# Antibody substitutions against a molybdopterin converting factor

The target is molybdopterin converting factor from Commensalibacter.

Target sequence: MIKICYFGFLKEILNLEEEQIEWSEGDSQELLTFLRSRSAFWAENLSDQNIFRIAINKKIIYQTTSISPGDEVAILPPVTGG

Starting antibody Fv, numbered sequentially along each chain: VH: QVQLQESGPGLVKPSETLSLTCTVSGFSVGDNYLHWVRQAPGKGLEWLGVIDNSGDTTYNTPFTSRLTISVDTSKNQFSLKLSSVTAADTAVYYCAREILGYLLHWGQGTLVTVSS VL: EIVLTQSPDFQSVTPKEKVTITCRASQSGGLLIHWYQQKPDQSPKLLIKHNSFRASGIPSRFSGSGSGTDFTLTINSLEAEDAATYYCQQDEDNILTFGQGTKLEIK

Structure prediction before any mutation:
């Protein structure tokens, strides 16, 4: 299991603050691929055209990073120009 | 060390009920999405159904009237019952554990022959 | 229901060659395709998950790609042990479906 938390604008438009999903192995790119596959709405809001950041266990990542069971993943919208 | 093992009779008479049990170790049946998949001799894989971590089941459409999947958490097992079998139900039956849409862990499979 | 059609049904190939197996879906819409290898008298084994991500312990000669309705499993530099039947699978609409399978034989 991993926990995913959605912040700011993403929390509102997804109508979802947090969730847990089953996870055995993978990385941040695989997680995004899975989330985008849920619907066209998820794909658009998490597309590469939108600026967002990912934090794993409260540490922002700048490159594809492994995700393990027990991890907490935060999906953060841009902080500038609110 | 995740393991799944199918068990049950290898021969079933037509019109009777095919009954199989999957015994698991390394995870709890009550916390997982658990599937049955079968394969007729020389044919491809056919999905039968799933039981989720809330005990709710979803069955492949052709089997909805004949198939029951259930779980026994005290024995860490889940089971398949397929009623009114015919020769067309002869197959190797697999139990499998799902992660995010894919079947990661599979049992060895057990051949069930439907014959008079 | 989404139907997955694999191509080819059968292929005889020489070791060290590149092999491409396709999986075509009857409908588009954010599909995630998973690929399995099955050797005779064995259970299926997961190779590729979520279109392009290798499962743990899978050699790098296996890769997956595709989106929309067209998905591909590629085996670079085929090895004799790769003789098997390969299946694609999807789980859209809470129903799992498999492709009909592609059998590879090694010359």
């Amino acid at each position: 299991m991993i926990k995913i938390c959605y912040f700011g604008f993403l929390k509102e438009i997804l109508n979802l603050e947090e969730e847990q999903i089953e996870w055995s192995e993978g990385d941040s790119q695989e997680l995004l691929t899975f989330l985008r596959s849920r619907s066209a709405f998820w794909a658009e809001n998490l597309s590469d055209q939108n600026i967002f950041r990912i934090a794993i266990n409260k540490k922002i990542i700048y490159q594809t990073t492994s995700i393990s069971p027990g991890d907490e993943v935060a999906i953060l919208p841009p902080v500038t120009g609110g | 060390q995740v393991q799944l093992q199918e068990s049950g009779p290898g021969l079933v008479k037509p019109s009777e009920t095919l009954s199989l049990t999957c015994t698991v170790s390394g995870f709890s049946v009550g916390d997982n999405y658990l599937h049955w998949v079968r394969q007729a001799p020389g044919k491809g894989l056919e999905w039968l159904g799933v039981i989720d971590n809330s005990g709710d089941t979803t069955y492949n459409t052709p089997f909805t009237s004949r198939l029951t999947i259930s779980v026994d958490t005290s024995k860490n097992q889940f089971s398949l019952k397929l009623s009114s079998v015919t020769a067309a139900d002869t197959a190797v039956y697999y139990c499998a554990r799902e992660i995010l849409g894919y079947l990661l862990h599979w049992g060895q499979g057990t051949l069930v022959t439907v014959s008079s | 229901e989404i139907v997955l059609t694999q191509s080819p049904d059968f292929q005889s190939v020489t070791p060290k060659e590149k092999v491409t197996i396709t999986c075509r879906a009857s409908q588009s819409g954010g599909l995630l395709i998973h690929w399995y290898q099955q050797k005779p008298d064995q259970s299926p084994k997961l190779l590729i998950k979520h279109n392009s991500f290798r499962a743990s312990g899978i050699p790098s000669r296996f890769s997956g790609s595709g989106s929309g309705t067209d998905f591909t499993l590629t085996i670079n530099s085929l090895e004799a042990e790769d003789a098997a039947t390969y299946y694609c699978q999807q789980d859209e609409d809470n129903i799992l479906t498999f492709g009909q399978g592609t059998k590879l034989e090694i010359k």

All structures and effects described here are computed by a structural model and, though plausible, have not been measured.

## Design 1: H:Y102->F and L:K49->A

In the heavy chain, H:Y102 hydrogen-bonds to target S24 (target residues carry no prefix). In the light chain, L:K49 forms a salt bridge with E30 and a hydrogen bond to the E25 backbone. What happens when both lose their polar groups?

Prediction: Affinity is expected to fall sharply, and the start remains the running best. The model finds no reliable binding arrangement. The lost polar bonds probably matter, but the two effects cannot be separated.

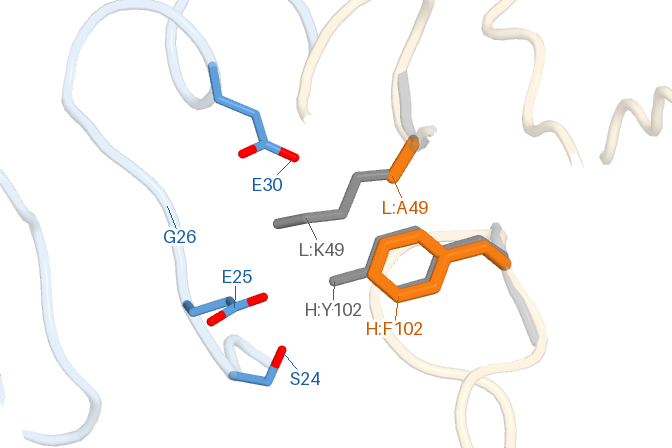
L:K49->A and H:Y102->F, laid onto the earlier design's pose, with old side chains gray, new ones orange and target S24, E25, G26 and E30 blue. Dashes in these pictures mark polar contacts in a single prediction; the description keeps to bonds found in a majority of the models.

## Design 2: H:N32->S

H:N32, in CDR-H1, only grazes E22. How does a shorter polar side chain fare here?

Prediction: The substitution is expected to enhance affinity and is carried forward. H:S32 hydrogen-bonds to E22, and H:I99 gains contact with W23. The serine hydroxyl probably meets the carboxylate at a better distance or angle than the amide does.

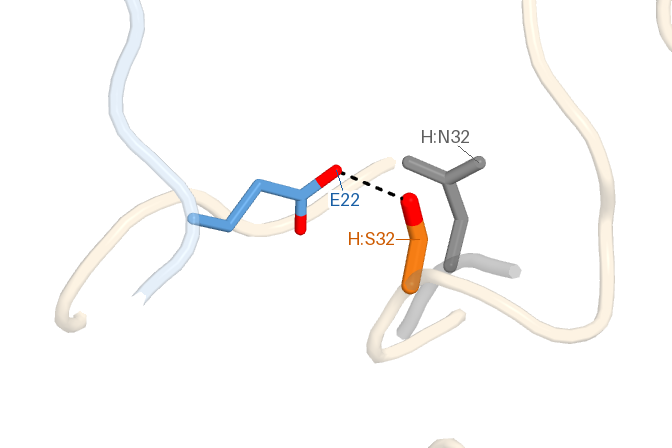
H:N32->S beside target E22.

## Design 3: L:G30->T and L:H50->N

L:G30, in CDR-L1, brushes S37, while L:H50, in CDR-L2, hydrogen-bonds to E30 and rests against E30 and F34. What do threonine and asparagine do in their places?

Prediction: The pair is predicted to be strongly deleterious and is dropped. With no dependable pose, the new contacts are unknown. Asparagine can form hydrogen bonds but may poorly replace the ring against F34, and threonine could also contribute to the loss.

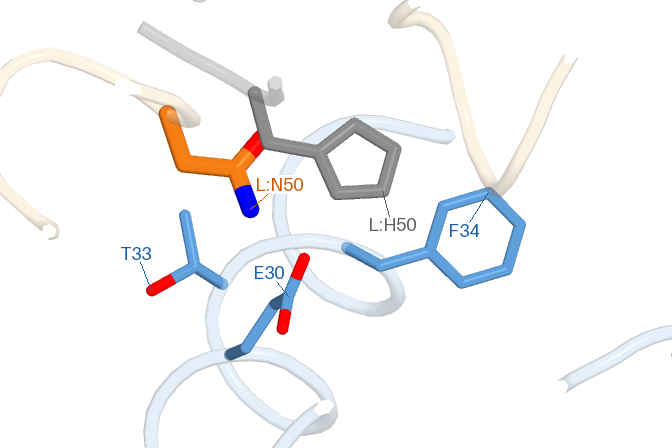
L:H50->N with target E30, T33 and F34.

## Design 4: H:I99->L and L:S56->H

H:I99, in CDR-H3, lies against E22 and W23, and the backbone of L:S56, in CDR-L2, hydrogen-bonds to E25. What follows from reshaping one side chain and enlarging the other?

Prediction: These substitutions are expected to reduce affinity, so the running best stands. H:L99 keeps the old contacts and reaches S24, while H:H56 keeps the backbone bond and adds hydrogen bonding and packing with E25. The contacts do not explain the loss.

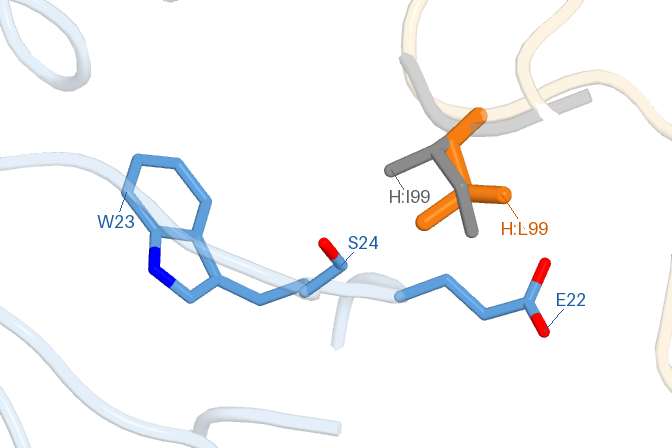
H:I99->L with target E22, W23 and S24.

## Design 5: H:Y102->L and L:H50->K

In the running best, H:Y102 of CDR-H3 only skims S24 and E25. L:H50 hydrogen-bonds to E30 and contacts F34. How does the interface respond when both rings give way to open chains?

Prediction: A large reduction in affinity is expected, and neither substitution is kept. The antibody cannot be placed with confidence. Although lysine complements the charge of E30, flat rings may fit these sites better, and either loss could be responsible.

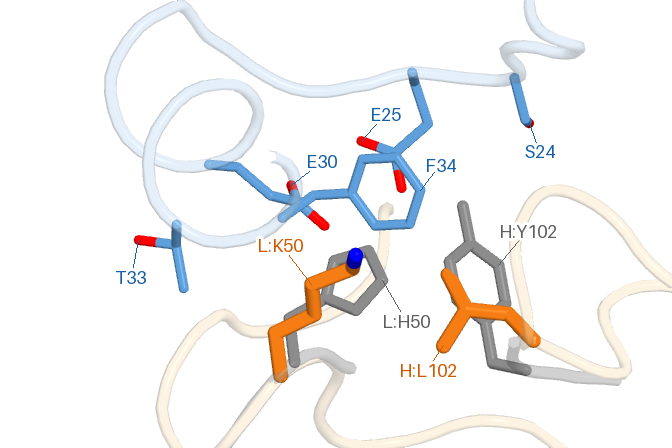
L:H50->K and H:Y102->L, laid onto the earlier design's pose, with target S24, E25, E30, T33 and F34.

## Design 6: L:G30->L

Lacking a side chain, L:G30 makes only marginal contact with S37. What does leucine change?

Prediction: Leucine is predicted to be beneficial, and this design becomes the running best. L:L30 settles against S37 and S39, at the end of a target helix, probably covering surface that glycine leaves exposed.

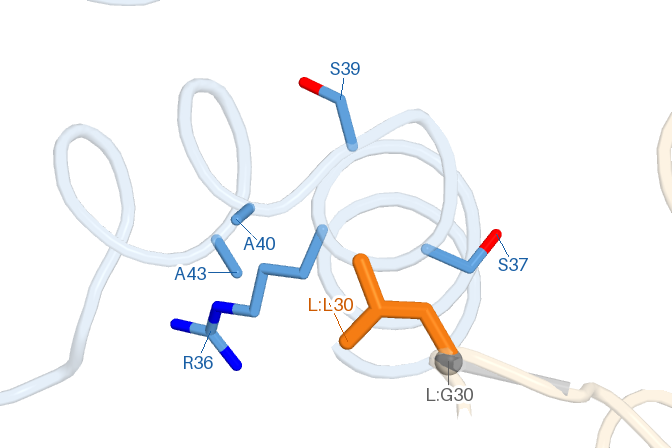
L:G30->L with target R36, S37, S39, A40 and A43.

## Design 7: H:R97->L

H:R97, in CDR-H3, forms a salt bridge with E22. What is the effect of a nonpolar residue here?

Prediction: It is expected to reduce affinity greatly, so arginine stays. H:L97 has no lasting contact with the target, and the bond from H:S32 to E22 also disappears. Arginine probably both offsets the glutamate's charge and holds it in place for the serine.

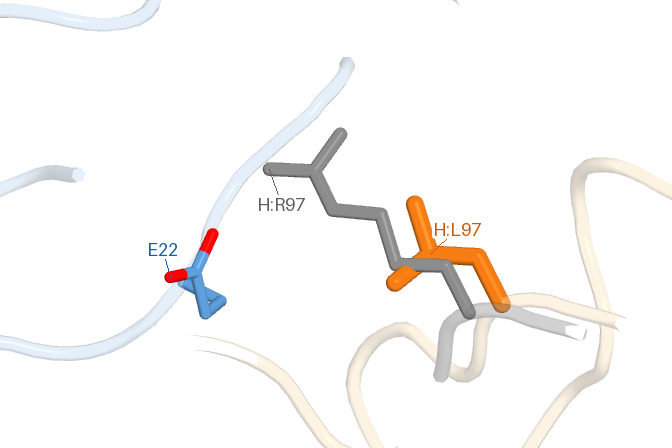
H:R97->L beside target E22.

## Design 8: H:I99->N and L:F53->N

H:I99 contacts E22 and W23, while L:F53, in CDR-L2, lies across Q29, E30 and T33 on the helix. Most of these partners are polar, so how does asparagine do at both positions?

Prediction: The combination is predicted to be highly deleterious and is set aside. No trustworthy pose emerges. Even polar residues present carbon surfaces, which hydrophobic side chains likely cover better than a small amide can, though the share of each substitution is unknown.

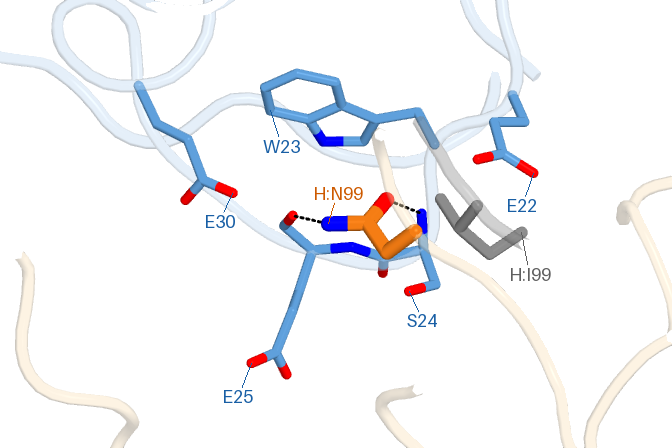
H:I99->N with target E22, W23, S24, E25 and E30.

## Design 9: L:F53->T and L:A55->K

L:F53 spans Q29, E30 and T33, and nearby L:A55 just reaches E25. What comes of shrinking the first and giving the second a positive charge?

Prediction: Affinity is expected to drop steeply, leaving the running best unchanged. L:T53 contacts only E30, L:K55 forms no salt bridge with E25, and L:S56 loses its hydrogen bond. Reduced coverage of the helix is a plausible cause, consistent with design 8, but lysine may also disturb the loop.

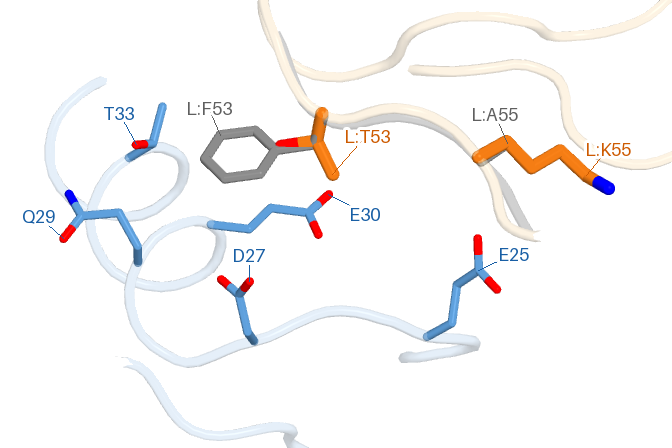
L:F53->T and L:A55->K with target E25, D27, Q29, E30 and T33.

## Design 10: H:L104->Q and L:L30->Y

H:L104, in CDR-H3, lightly touches S24, and L:L30 sits against S37 and S39. How do an amide and a large ring compare with these leucines?

Prediction: Together they are predicted to be deleterious, and both leucines remain. H:Q104 hydrogen-bonds to S24, and L:Y30 extends its contacts to A40 and A43. These gains do not account for the result, although removing water from polar groups may cost more than the contacts return.

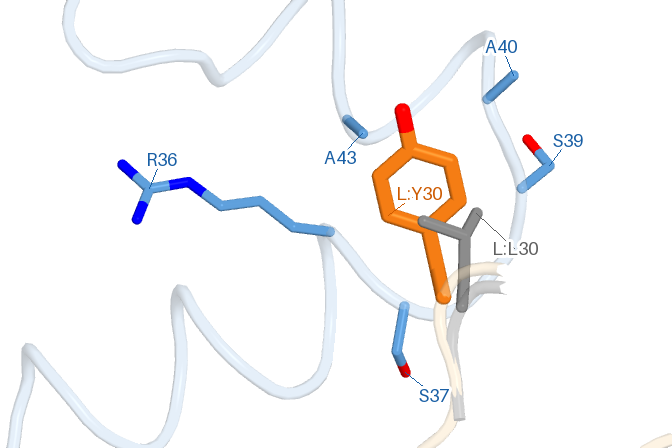
L:L30->Y with target R36, S37, S39, A40 and A43.

## Design 11: L:L31->A

L:L31, in CDR-L1, has no consistent contact with the target. Does trimming it matter?

Prediction: The substitution is predicted to be neutral and is not adopted. L:A31 likewise stays clear of the target, while neighbouring L:L32 trades contact with F34 for T33. The side chain at L:31 appears to contribute little.

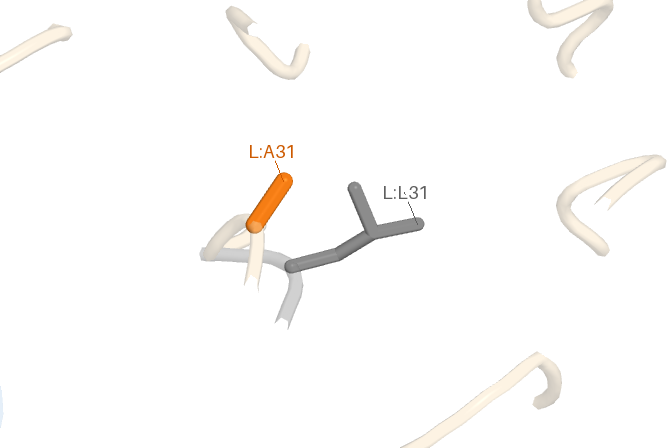
L:L31->A, with no target residue near enough to draw.

## Design 12: H:D31->T and L:A55->V

H:D31, in CDR-H1, sits at the fringe of E22, as L:A55 does at E25. What happens with an uncharged residue at the first site and a slightly larger one at the second?

Prediction: Enhanced affinity is expected, and both substitutions join the running best. The new residues remain peripheral, but L:K49 gains packing against E25 while L:S56 loses its bond there. Less repulsion near E22, a snugger fit around E25, or both may be responsible.

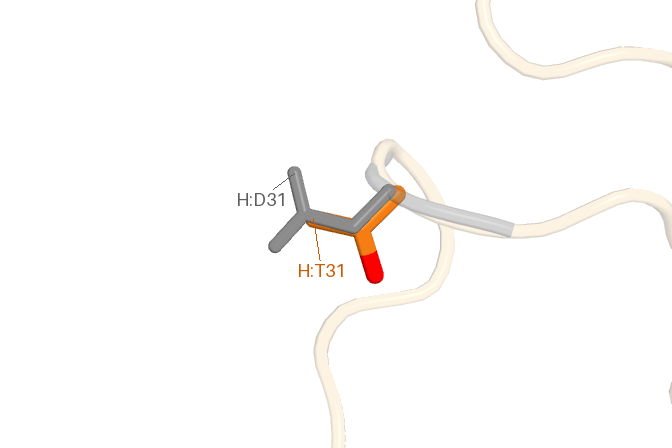
H:D31->T, with no target residue within drawing range.

## Design 13: L:V55->I

L:V55 makes only glancing contact with E25. What difference does one more carbon make?

Prediction: Isoleucine is expected to reduce affinity, so valine is retained. L:I55 engages E25 no more closely, and L:K49 loses its packing against that residue. The extra bulk may nudge its neighbours out of position.

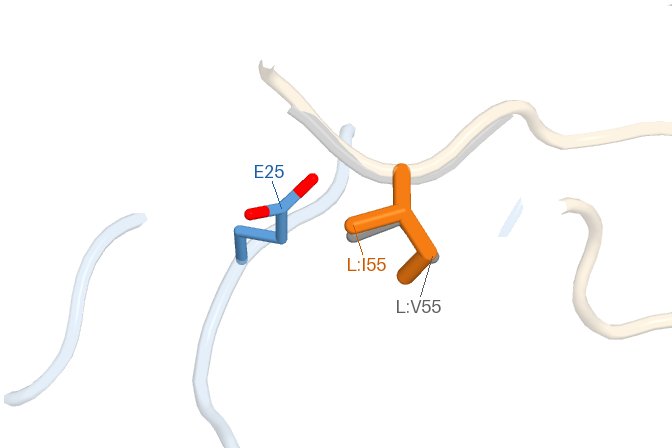
L:V55->I beside target E25.

## Design 14: H:E98->T and H:G101->H

Within CDR-H3, H:E98 grazes E22 and H:G101 has no persistent target contact. What results from removing the acid and replacing glycine with a ring?

Prediction: This pair is predicted to be deleterious and is left behind. H:T98 still only grazes E22, while H:H101 meets F34 and L:H50 loses its contact there. The new histidine may compete for that surface or strain the loop, though a cost from threonine cannot be excluded.

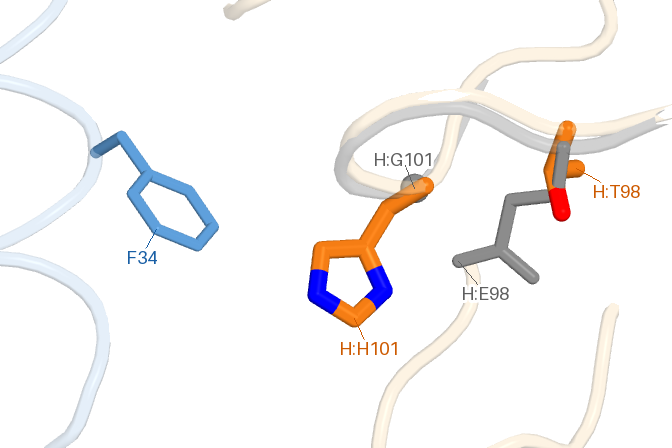
H:E98->T and H:G101->H with target F34.

## Design 15: H:Y102->E

In the current running best, H:Y102 hydrogen-bonds to S24. Glutamate can also accept a hydrogen bond, so how does it compare?

Prediction: It is expected to reduce affinity severely, and tyrosine stays. H:E102 makes no stable target contact. The H:S32 bond to E22 is lost, as is the packing of L:K49 against E25 and L:H50 against E30. Losing the ring and adding negative charge near these glutamates probably unsettles the wider interface.

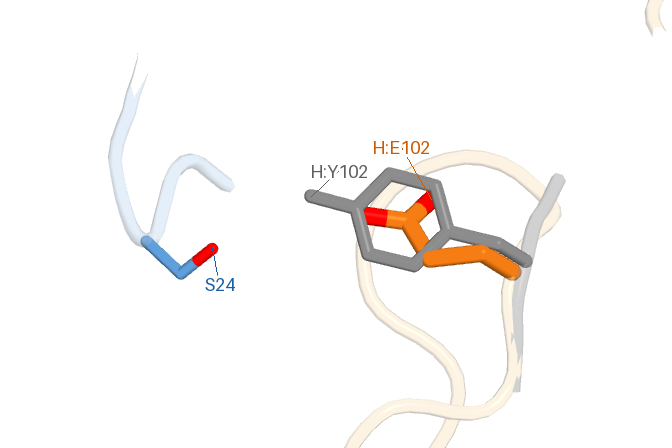
H:Y102->E beside target S24.

## Design 16: H:Y33->R and H:E98->S

H:Y33, in CDR-H1, and H:E98 each make faint contact with E22. What is the effect of adding a base and removing an acid here?

Prediction: The pair is predicted to be beneficial and becomes the running best. Neither new residue engages E22 closely, and H:Y102 loses its bond to S24, so direct contacts do not explain the gain. A more positive charge may attract the acidic surface from a distance, but neither substitution can be credited alone.

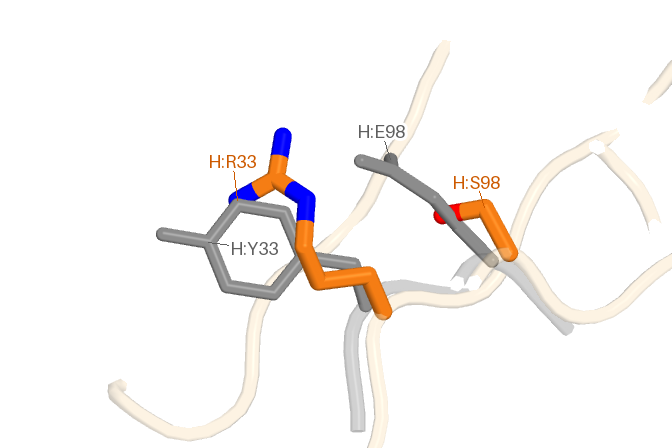
H:Y33->R and H:E98->S, with no target residue close enough to show.

## Design 17: H:S98->E and L:L30->V

H:S98 brushes E22, and L:L30 rests against S37 and S39. What happens when glutamate returns and leucine is shortened?

Prediction: These substitutions are expected to reduce affinity and are not kept. H:E98 remains at the edge of E22, and L:V30 contacts S37 but no longer S39. Renewed repulsion and shorter reach are both plausible causes.

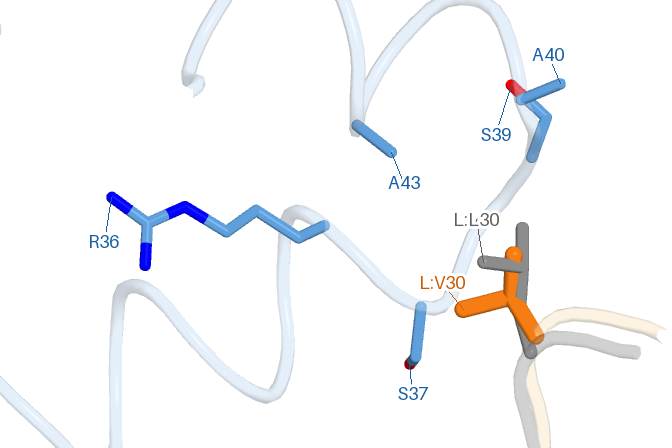
L:L30->V with target R36, S37, S39, A40 and A43.

## H:D31->T, H:N32->S, H:Y33->R, H:E98->S, L:G30->L and L:A55->V together

Design 16 is the best of the series, and its accumulated substitutions are expected to enhance affinity greatly over the start.

Its sequence: VH: QVQLQESGPGLVKPSETLSLTCTVSGFSVGTSRLHWVRQAPGKGLEWLGVIDNSGDTTYNTPFTSRLTISVDTSKNQFSLKLSSVTAADTAVYYCARSILGYLLHWGQGTLVTVSS VL: EIVLTQSPDFQSVTPKEKVTITCRASQSGLLLIHWYQQKPDQSPKLLIKHNSFRVSGIPSRFSGSGSGTDFTLTINSLEAEDAATYYCQQDEDNILTFGQGTKLEIK

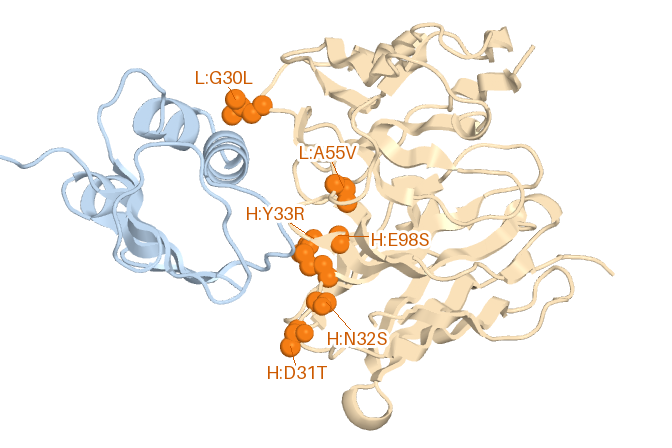
The whole final complex, with the target pale blue, the antibody pale orange and side chains that differ from the start as orange spheres.

## What this target wants from a binder

The predictions favor positive charges and hydrogen-bond donors facing the target's glutamates. H:R97 and H:S32 hold E22, and substitutions made singly support both. L:K49 and L:H50 engage E30, while L:K49 and the L:S56 backbone bond to E25 in the final model. Around E22, the favored combinations put small neutral residues at H:31 and H:98 and arginine at H:33.

They also favor well-fitted hydrophobic side chains. H:L100 covers I21, W23 and F34, and L:L32 covers F34 and S37, though neither is varied here. H:I99 lies along E22 and S24, L:F53 spans the helix, and L:L30 reaches S37 and S39. Valine is preferred to isoleucine at L:55. Tyrosine is preferred at H:102 even though its hydrogen bond comes and goes, suggesting that it offers more than that bond.

The predictions argue against removing the salt bridges, adding acidic residues near this acidic surface, or replacing the rings at H:102, L:50 and L:53, although much of this evidence comes from paired substitutions. Extra contacts alone are a poor guide, since the designs with larger rings at L:30, L:56 or H:101 gain new ones yet are predicted to bind less well.